The target is a helix-turn-helix protein, and the binder is an antibody Fv with a heavy chain (H:) and a light chain (L:), each numbered sequentially from its first residue.

Target sequence: MNNNTSLEQSIVKRLSEYRRLSGVTQEELATRIGTKQPVISEFERMMNPPTLGFIERVANALGVEIKIRIQPGHTDDIYGGS

Starting design: VH: QVQLVQSGAEVKKPGSSVKVSCKASGGTLSNHYISWVRQAPGQGLEWMGWIFTTYGTTNYAQKFQGRVIITADESSNTAYMELNSLKSEDTAVYYCAKHLRDDDENSDFKVPTGLDIWGQGTMVTVSS VL: DIVLTQTPLSLPVSLGDQASISCRSSQSVLDILGNNQLHWYLQKPGQSPKLLIYKVSDRFSGVPDRFSGSGSGTDFTLKISRVEAEDLGVYFCSQFVPGQPLTFGAGTKLELK

Structure prediction before any mutation:
Amino acid sequence: MNNNTSLEQSIVKRLSEYRRLSGVTQEELATRIGTKQPVISEFERMMNPPTLGFIERVANALGVEIKIRIQPGHTDDIYGGS
Amino acid sequence: QVQLVQSGAEVKKPGSSVKVSCKASGGTLSNHYISWVRQAPGQGLEWMGWIFTTYGTTNYAQKFQGRVIITADESSNTAYMELNSLKSEDTAVYYCAKHLRDDDENSDFKVPTGLDIWGQGTMVTVSS
Amino acid sequence: DIVLTQTPLSLPVSLGDQASISCRSSQSVLDILGNNQLHWYLQKPGQSPKLLIYKVSDRFSGVPDRFSGSGSGTDFTLKISRVEAEDLGVYFCSQFVPGQPLTFGAGTKLELK
């Protein structure tokens, strides 16, 4: 079964890109979280599905917060422009 | 309205440690980035580090790595900054300050931005 | 670390003058959202700094509209259209690109001639 990780892959990819653009090494990020560099490497390579909690800790260690929006699944919204 | 109230002035000897408190009132410290910034007499502002209070995640300026410990206690609504192995050049006013959070509705992220609320400052004097 | 260079370091004015303060960053200050995380503070003698402008041009609550910020790339400017007595003090630019060390410029002292 596809574990439907496209959302996790997108978030992890964006966080990894931001880490690199910010000049933060994997070792430095690991230190901020209180873990070891291989854990960050494995996270960025998606070796195992990360928990939402770990994704949040990585994001916060990079100084950002992830937003989650839950929207209606069905909408026939034609109000436009309002 | 949130206010940050810091502990009182301290006089310390070289080689000792200081722990400055920063208590939030009129609001919660939870889910905030709190920075510590110091200012030596007649000098500019120098960032020491931040904490994200919910997870206790910290980022320290390289200059202070190994000497500074920033913590938060959500139950007492208080953040702390401890500076160890004090030297005379650590004489400064120490501020805690809260980051304003930017919430762009079209974004997947909230981003901490400018320091919108500052404590009153704590003078720490290091002298023999 | 991102270095911020403020000019001038001292800016003597008469009340009612327009004032302009420059802040130049050593590298991009764009965050993950594509916003420039460049901020301005005013510190009056004996007081904590106060936020004036964040993200280049967004005026903080309660800040008069005579304060404006602009800039792009690595060059940023704070302008005061008509200086009033309460505007005197030291102005700091600051950047906070999340994930990097927060830094401040050296400050610009706005003072009467």

Every structure here is modelled, and whether an edit strengthens, weakens or preserves binding is likewise a computed verdict, not a laboratory measurement.

## Trial 1: H:F109W/L:I32Y

Q: The starting design is the first working design. H:F109 sits in CDR-H3 and L:I32 in CDR-L1. What happens when the first becomes a larger aromatic and the second changes from aliphatic to aromatic?

A: Predicted binding is reduced, so the working design stays as it is. In it, H:F109 packs against target R14, L15, V64 and I66, while L:I32 packs on target Y18. With both edits in place, the model no longer settles on a trustworthy arrangement, so the new contacts can't be read. The extra bulk may fit poorly, but the two edits can't be separated.

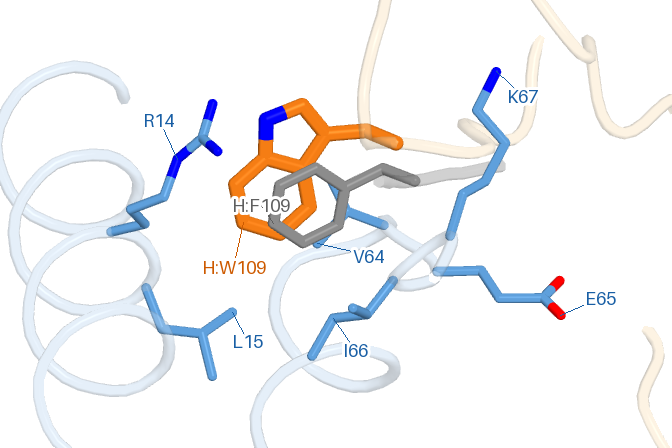
Close-up of H:F109W, with the old side chain in gray, the new one in orange and target residues R14, L15, V64, E65, I66 and K67 in blue. In every panel, a dashed line is a polar contact in that particular model; the text goes by what most predictions agree on, which may be fewer bonds.

## Trial 2: H:D108L

Q: H:D108 is also in CDR-H3. What does swapping its negative charge for a greasy leucine do?

A: Computed binding goes down, and the edit is dropped. The aspartate forms a salt bridge with target R14, and its backbone hydrogen-bonds with the backbone of K67. No reliable placement emerges for the leucine. The likely reason is charge: leucine can't pair with the positive R14.

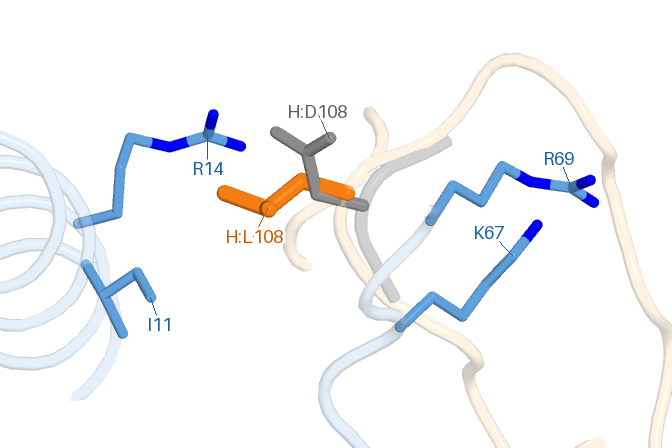
Close-up of H:D108L, with target residues I11, R14, K67 and R69.

## Trial 3: L:L33G

Q: L:L33 lies in CDR-L1. What if its whole side chain is removed, leaving glycine?

A: Predicted binding is essentially unchanged, and the working design is kept. Neither the leucine nor the glycine holds a lasting contact with the target. Elsewhere, L:P98 gains packing on target V64, while the H:Y33 side chain loses its H-bond to the V64 backbone. A side chain that touches nothing steadily probably has little to lose here.

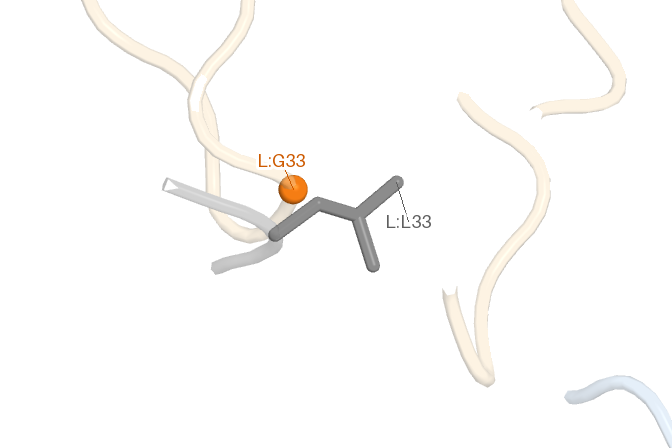
Close-up of L:L33G, where no target residue is near enough to be drawn.

## Trial 4: H:Y33H

Q: H:Y33 sits in CDR-H1. How does the design fare when this tyrosine becomes histidine, a smaller and more polar ring?

A: The edit is expected to reduce affinity, and it isn't carried forward. The tyrosine side chain hydrogen-bonds to the backbones of target N60 and V64 and packs on G63 and E65. The histidine version gives no dependable pose to compare. Histidine lacks tyrosine's hydroxyl and some of its reach, which plausibly costs some of those contacts.

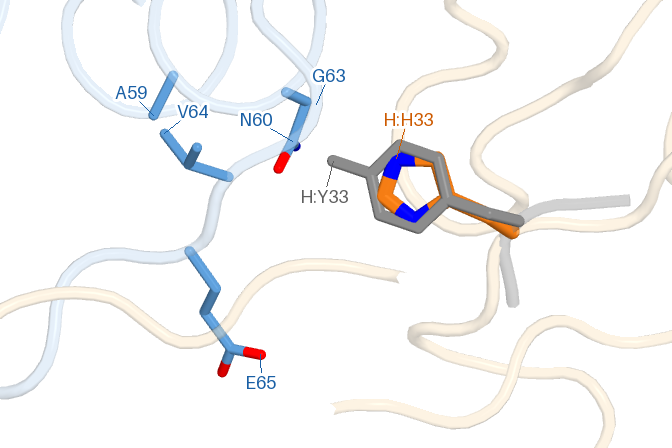
Close-up of H:Y33H, with target residues A59, N60, G63, V64 and E65.

## Trial 5: H:T53P/H:P112N

Q: One edit puts a proline into CDR-H2, and the other takes one out of CDR-H3. What is the combined effect?

A: Computed binding goes down, leaving the working design in place. H:T53 has no steady contact with the target, whereas H:P112 packs on target G63. The model of the double edit is too uncertain to show what replaces that packing. Proline stiffens a backbone, so either loop may have shifted, but the trial can't say which edit matters.

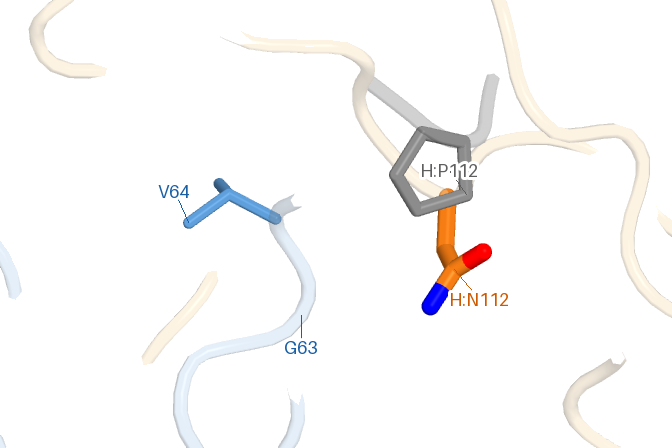
Close-up of H:P112N, with target residues G63 and V64.

## Trial 6: H:D103Q

Q: H:D103 is in CDR-H3. Glutamine is polar like aspartate but carries no charge. Is polarity enough?

A: Apparently not: predicted binding is reduced, and the aspartate remains. H:D103 forms a salt bridge with target K67. The glutamine's position isn't modelled with confidence, but a neutral side chain can't form that salt bridge, which is the probable cost.

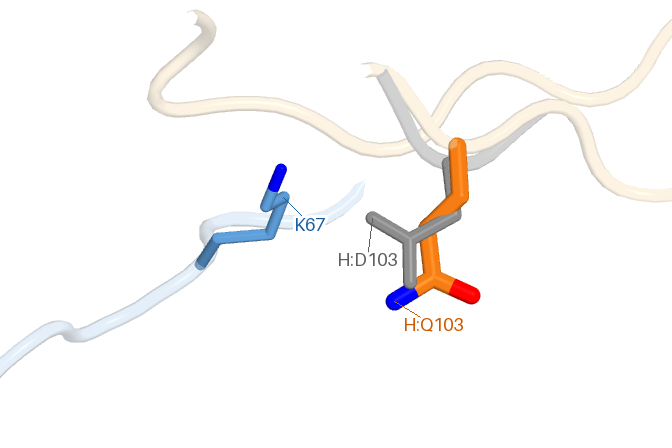
Close-up of H:D103Q, with target residue K67.

## Trial 7: H:F52S

Q: H:F52 belongs to CDR-H2. What follows when a large aromatic ring gives way to a small hydroxyl-bearing side chain?

A: Predicted binding comes out about the same, so the working design keeps its phenylalanine. The ring packs on target N60, and the serine hydrogen-bonds to the same residue. N60 is polar, so a polar partner plausibly makes up for the lost packing.

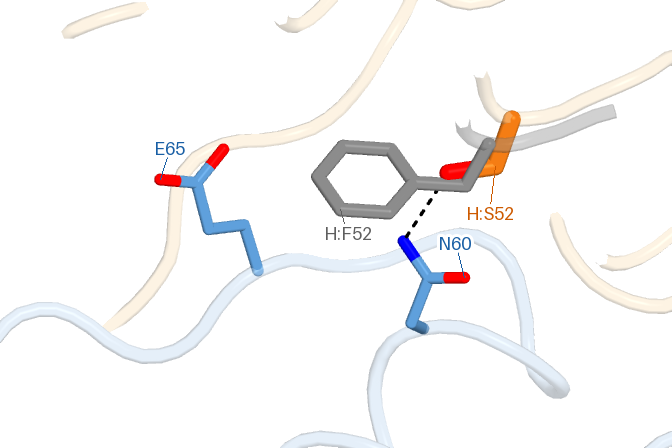
Close-up of H:F52S, with target residues N60 and E65.

## Trial 8: H:D104F/H:K110R

Q: Both positions are in CDR-H3. One edit exchanges a negative charge for an aromatic ring, while the other keeps a positive charge in a different shape. What is the net result?

A: There is no clear change in predicted binding, and neither edit is kept. Residue 104 hydrogen-bonds to target K67 through its own backbone, before and after. At 110, the backbone pairing with E65 persists; arginine adds a salt bridge to E65 but loses the packing on K67. Nearby, H:W50 gains packing on G63 and L:P98 on V64, while H:S107 loses its backbone H-bond to K67. The gains and losses may simply offset each other.

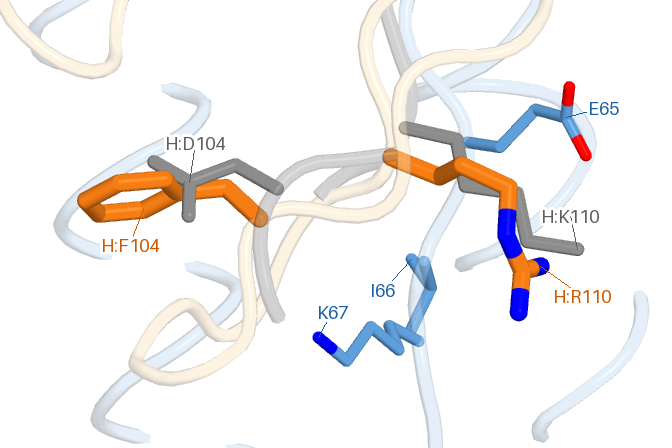
Close-up of H:K110R and H:D104F, with target residues E65, I66 and K67.

## Trial 9: H:E105D/L:G99P

Q: In CDR-H3, a glutamate is shortened to aspartate; in CDR-L3, a glycine becomes proline. Where does that leave the design?

A: Roughly where it was: computed binding is unchanged, and the working design stands. Residue 105 keeps its backbone H-bond to target R69. L:G99 loses backbone H-bonds to R32 and L62, but the proline packs on Y18, S22, V24 and L62. H:N59 also loses its contacts with R32, while H:W50 gains packing on G63 and H:V111 on V64. New packing probably compensates for the lost polar contacts.

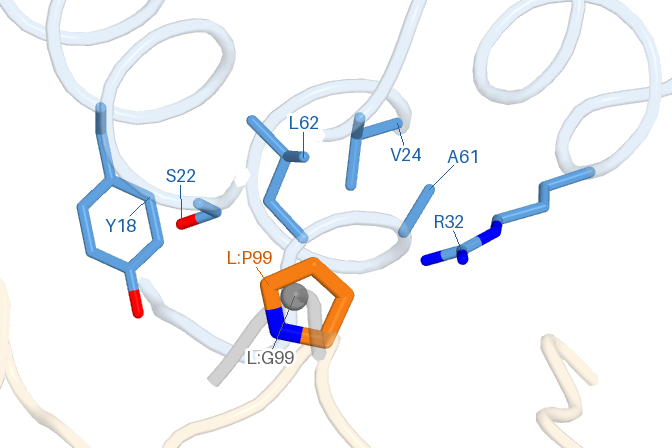
Close-up of L:G99P, with target residues Y18, S22, V24, R32, A61 and L62.

## Trial 10: L:N35E

Q: L:N35 is in CDR-L1. What does turning this neutral side chain into a negatively charged one do?

A: Predicted binding is reduced, and the asparagine stays. It makes no steady contact with the target, and the glutamate model is too unsure to interpret. The contacts therefore don't explain the result. An added charge might disturb the loop itself, but that is only a possibility.

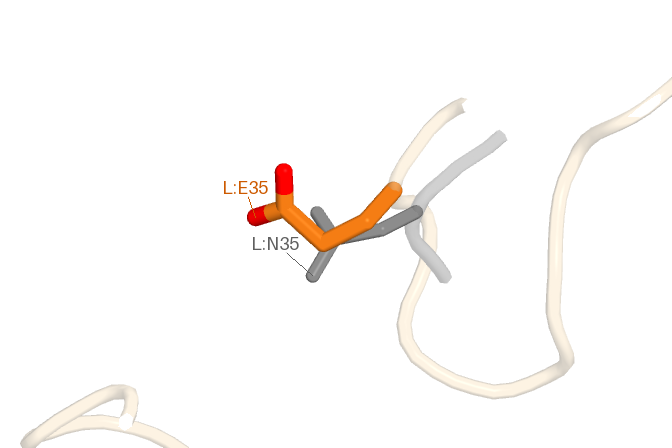
Close-up of L:N35E, where no target residue is near enough to be drawn.

## Trial 11: H:D103W/L:G99E

Q: Two positions return: H:D103 in CDR-H3 becomes a bulky aromatic, and L:G99 in CDR-L3 becomes a charged glutamate. How do they do together?

A: The pair is expected to reduce affinity and is set aside. H:D103 has its salt bridge with target K67, and the L:G99 backbone hydrogen-bonds with R32 and L62. Neither replacement is placed reliably. Tryptophan, like the glutamine of Trial 6, has no charge to offer K67, which probably contributes; the glutamate's share is unknown.

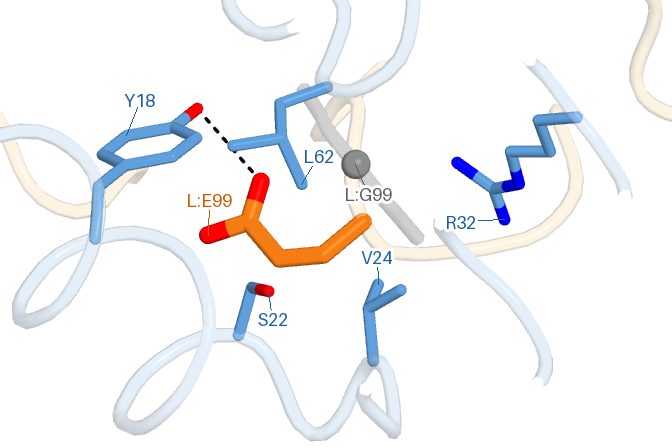
Close-up of L:G99E, with target residues Y18, S22, V24, R32 and L62.

## Trial 12: H:K110I

Q: Back in CDR-H3, what if H:K110 gives up its positive charge for a branched, greasy side chain?

A: Predicted binding is improved, and H:K110I joins the working design. The residue's own contacts look much the same: backbone pairing with target E65 and packing on E65 and K67. Elsewhere, H:W50 gains packing on G63 and L:P98 on V64. Isoleucine keeps the packing without placing a positive charge beside K67, which may be the advantage.

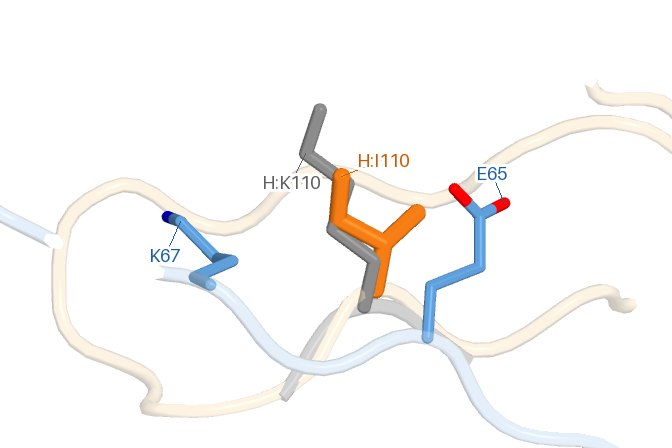
Close-up of H:K110I, with target residues E65 and K67.

## Trial 13: L:D31N/L:I32G

Q: Two neighbours in CDR-L1 change at once: one loses its charge, the other its entire side chain. What comes of it?

A: Computed binding goes up, and both edits are carried forward. Residue 31 makes only slight contact with the target: Y18 before, then Y18, L21 and S22. The packing of L:I32 on Y18 gives way to a backbone H-bond from L:G32 to S22. H:F109 and L:L33 now pack on Y18, and L:P98 on S22. In exchange, H:Y33 loses an H-bond to N60, H:W50 its packing on G63 and H:N59 its H-bond to R32. Glycine's small size may let the loop sit closer, though the edits aren't separated.

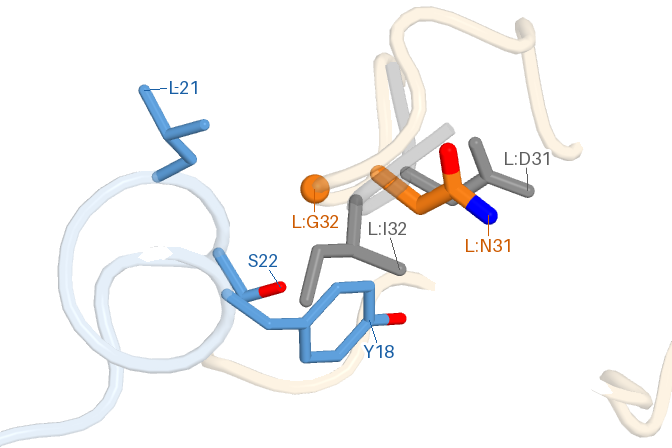
Close-up of L:I32G and L:D31N, with the old binder laid onto the new pose and target residues Y18, L21 and S22.

## Trial 14: L:G32M

Q: Position 32 of CDR-L1 is now glycine. What does a long, flexible, greasy side chain do there?

A: Predicted binding is reduced, so the glycine stays. Methionine packs on target Y18 and L21 but gives up the backbone H-bond to S22. H:T57 gains packing on I33, and H:T58 a backbone pairing with R32. Against that, H:F109 loses L15, L:L33 loses Y18 and L:P98 loses S22. The added bulk probably pushes neighbours out of place.

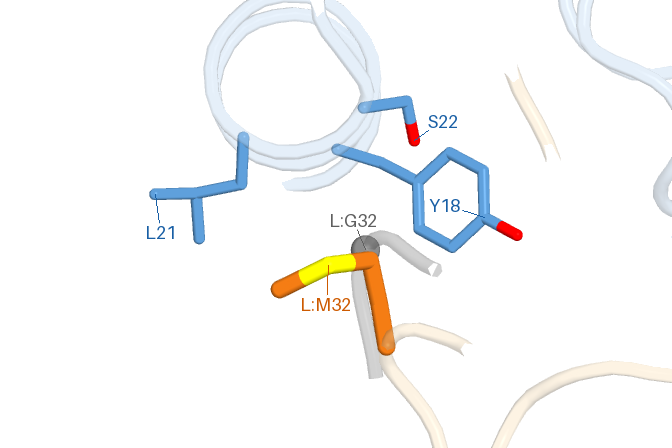
Close-up of L:G32M, with target residues Y18, L21 and S22.

## Trial 15: H:F52L/H:F109Y

Q: One edit trades the CDR-H2 phenylalanine for leucine; the other adds a hydroxyl to the CDR-H3 phenylalanine. What is the outcome?

A: Computed binding goes down by a wide margin, and the working design is unaltered. H:F52 packs on target N60, and H:F109 packs on R14, L15, Y18, V64 and I66. The edited pair yields no pose worth reading. A polar hydroxyl may suit the mostly greasy surroundings of 109 badly, but the blame can't be divided.

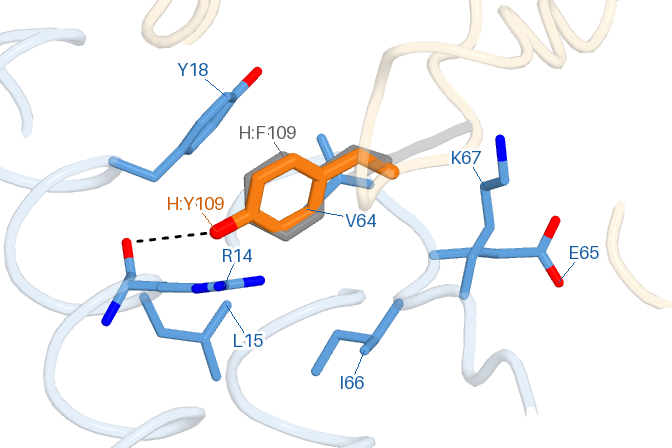
Close-up of H:F109Y, with target residues R14, L15, Y18, V64, E65, I66 and K67.

## Trial 16: H:I110T/L:G32I

Q: H:I110 in CDR-H3 becomes the smaller, more polar threonine, while L:G32 in CDR-L1 returns to isoleucine. What now?

A: The pair is expected to reduce affinity greatly, and neither edit is kept. Threonine retains the backbone pairing with target E65 but loses the packing on E65 and K67. Isoleucine at 32 packs on Y18 and forfeits the backbone H-bond to S22. H:T57 also loses R32 and A61, and L:L33 loses Y18. New contacts from H:Y33 to N60, H:D103 to K67 and H:V111 to V64 don't make up for this. Lost greasy packing at 110 is one plausible cause among several.

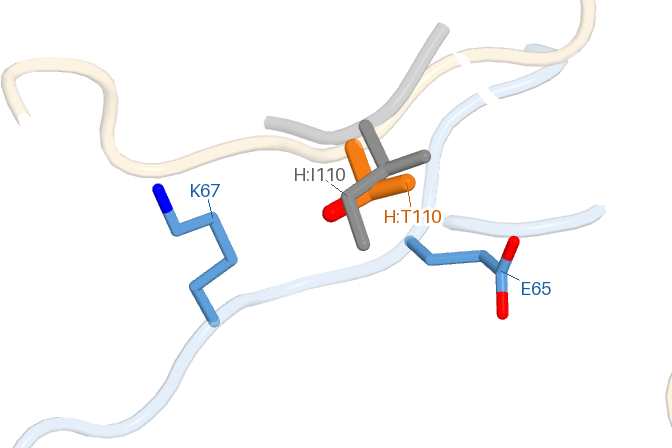
Close-up of H:I110T, with target residues E65 and K67.

## Trial 17: H:I110T/L:P98L

Q: The same threonine edit now comes with L:P98 in CDR-L3 changed to leucine. Does the new partner alter the picture?

A: No: predicted binding is again much reduced, and the working design holds. L:P98 packs on target Y18 and S22, and its backbone hydrogen-bonds to R32. Here the model can't place either new residue convincingly. Leucine is more flexible than proline and may hold the loop less well, but threonine at 110 may be just as responsible.

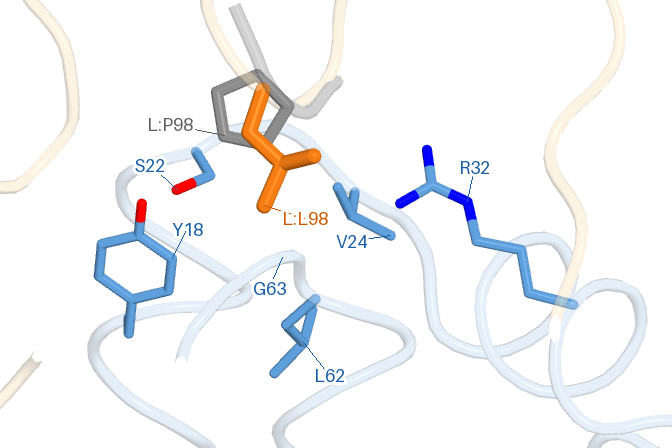
Close-up of L:P98L, with target residues Y18, S22, V24, R32, L62 and G63.

## Trial 18: H:P112M

Q: H:P112, near the end of CDR-H3, is replaced by methionine, this time with no second edit. What changes?

A: Predicted binding is greatly improved, and H:P112M enters the working design. Both residues pack on target G63, but methionine adds a backbone-to-backbone H-bond with it. H:Y33 gains an H-bond to N60 and loses the one to the V64 backbone; H:I110 no longer packs on E65. Proline's ring limits backbone hydrogen bonding, so removing it probably helps. Asparagine would lift that limit too, but Trial 5 paired it with H:T53P, so the comparison isn't clean.

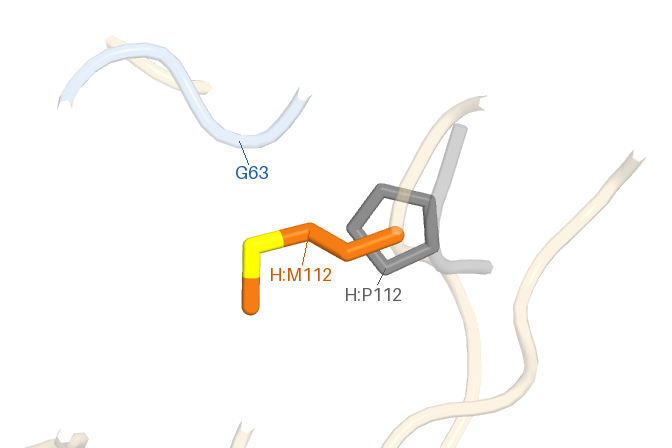
Close-up of H:P112M, with target residue G63.

## The final design

The best design overall carries H:K110I/H:P112M/L:D31N/L:I32G, and its predicted binding is far better than the starting design's.

Final design: VH: QVQLVQSGAEVKKPGSSVKVSCKASGGTLSNHYISWVRQAPGQGLEWMGWIFTTYGTTNYAQKFQGRVIITADESSNTAYMELNSLKSEDTAVYYCAKHLRDDDENSDFIVMTGLDIWGQGTMVTVSS VL: DIVLTQTPLSLPVSLGDQASISCRSSQSVLNGLGNNQLHWYLQKPGQSPKLLIYKVSDRFSGVPDRFSGSGSGTDFTLKISRVEAEDLGVYFCSQFVPGQPLTFGAGTKLELK

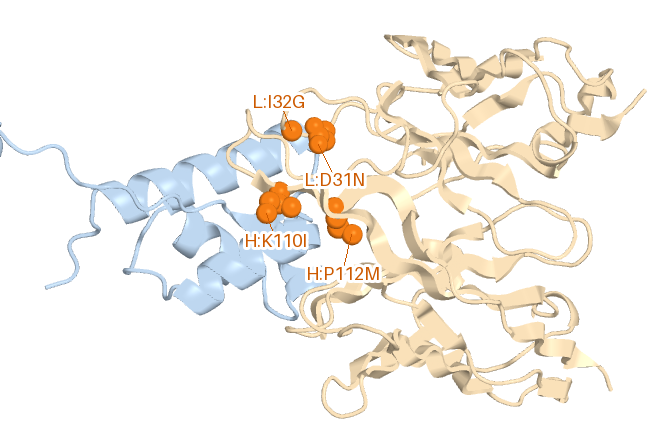
The whole final complex, with the target in pale blue, the binder in pale orange and the side chains that differ from the start as orange spheres.

## What this target wants from a binder

The predictions favor a CDR-H3 that carries most of the interface. Negative charges suit the target's basic residues: H:D103 faces K67 and H:D108 faces R14, and no replacement tried at either position held up. H:F109 fills a mostly greasy patch around L15, Y18, V64 and I66. Tryptophan and tyrosine both did worse there, though each came with a second edit. At 110, isoleucine is favored over lysine, and threonine appears risky, although it was never tested alone. At 112, methionine beside G63 is strongly favored over proline.

In CDR-H1, H:Y33 is best left as tyrosine, which both hydrogen-bonds and packs around N60 and G63. H:F52 in CDR-H2 has more freedom, since serine did about as well.

On the light chain, the predictions favor a small residue at 32, where glycine's backbone reaches S22; every bulkier side chain tried after glycine did worse, one of them alongside another edit. L:P98 is worth keeping near Y18 and S22, with the caution that its only replacement came with threonine at 110. Contact with the target isn't the whole story either: L:N35 touches nothing steadily, yet a negative charge there is predicted to hurt.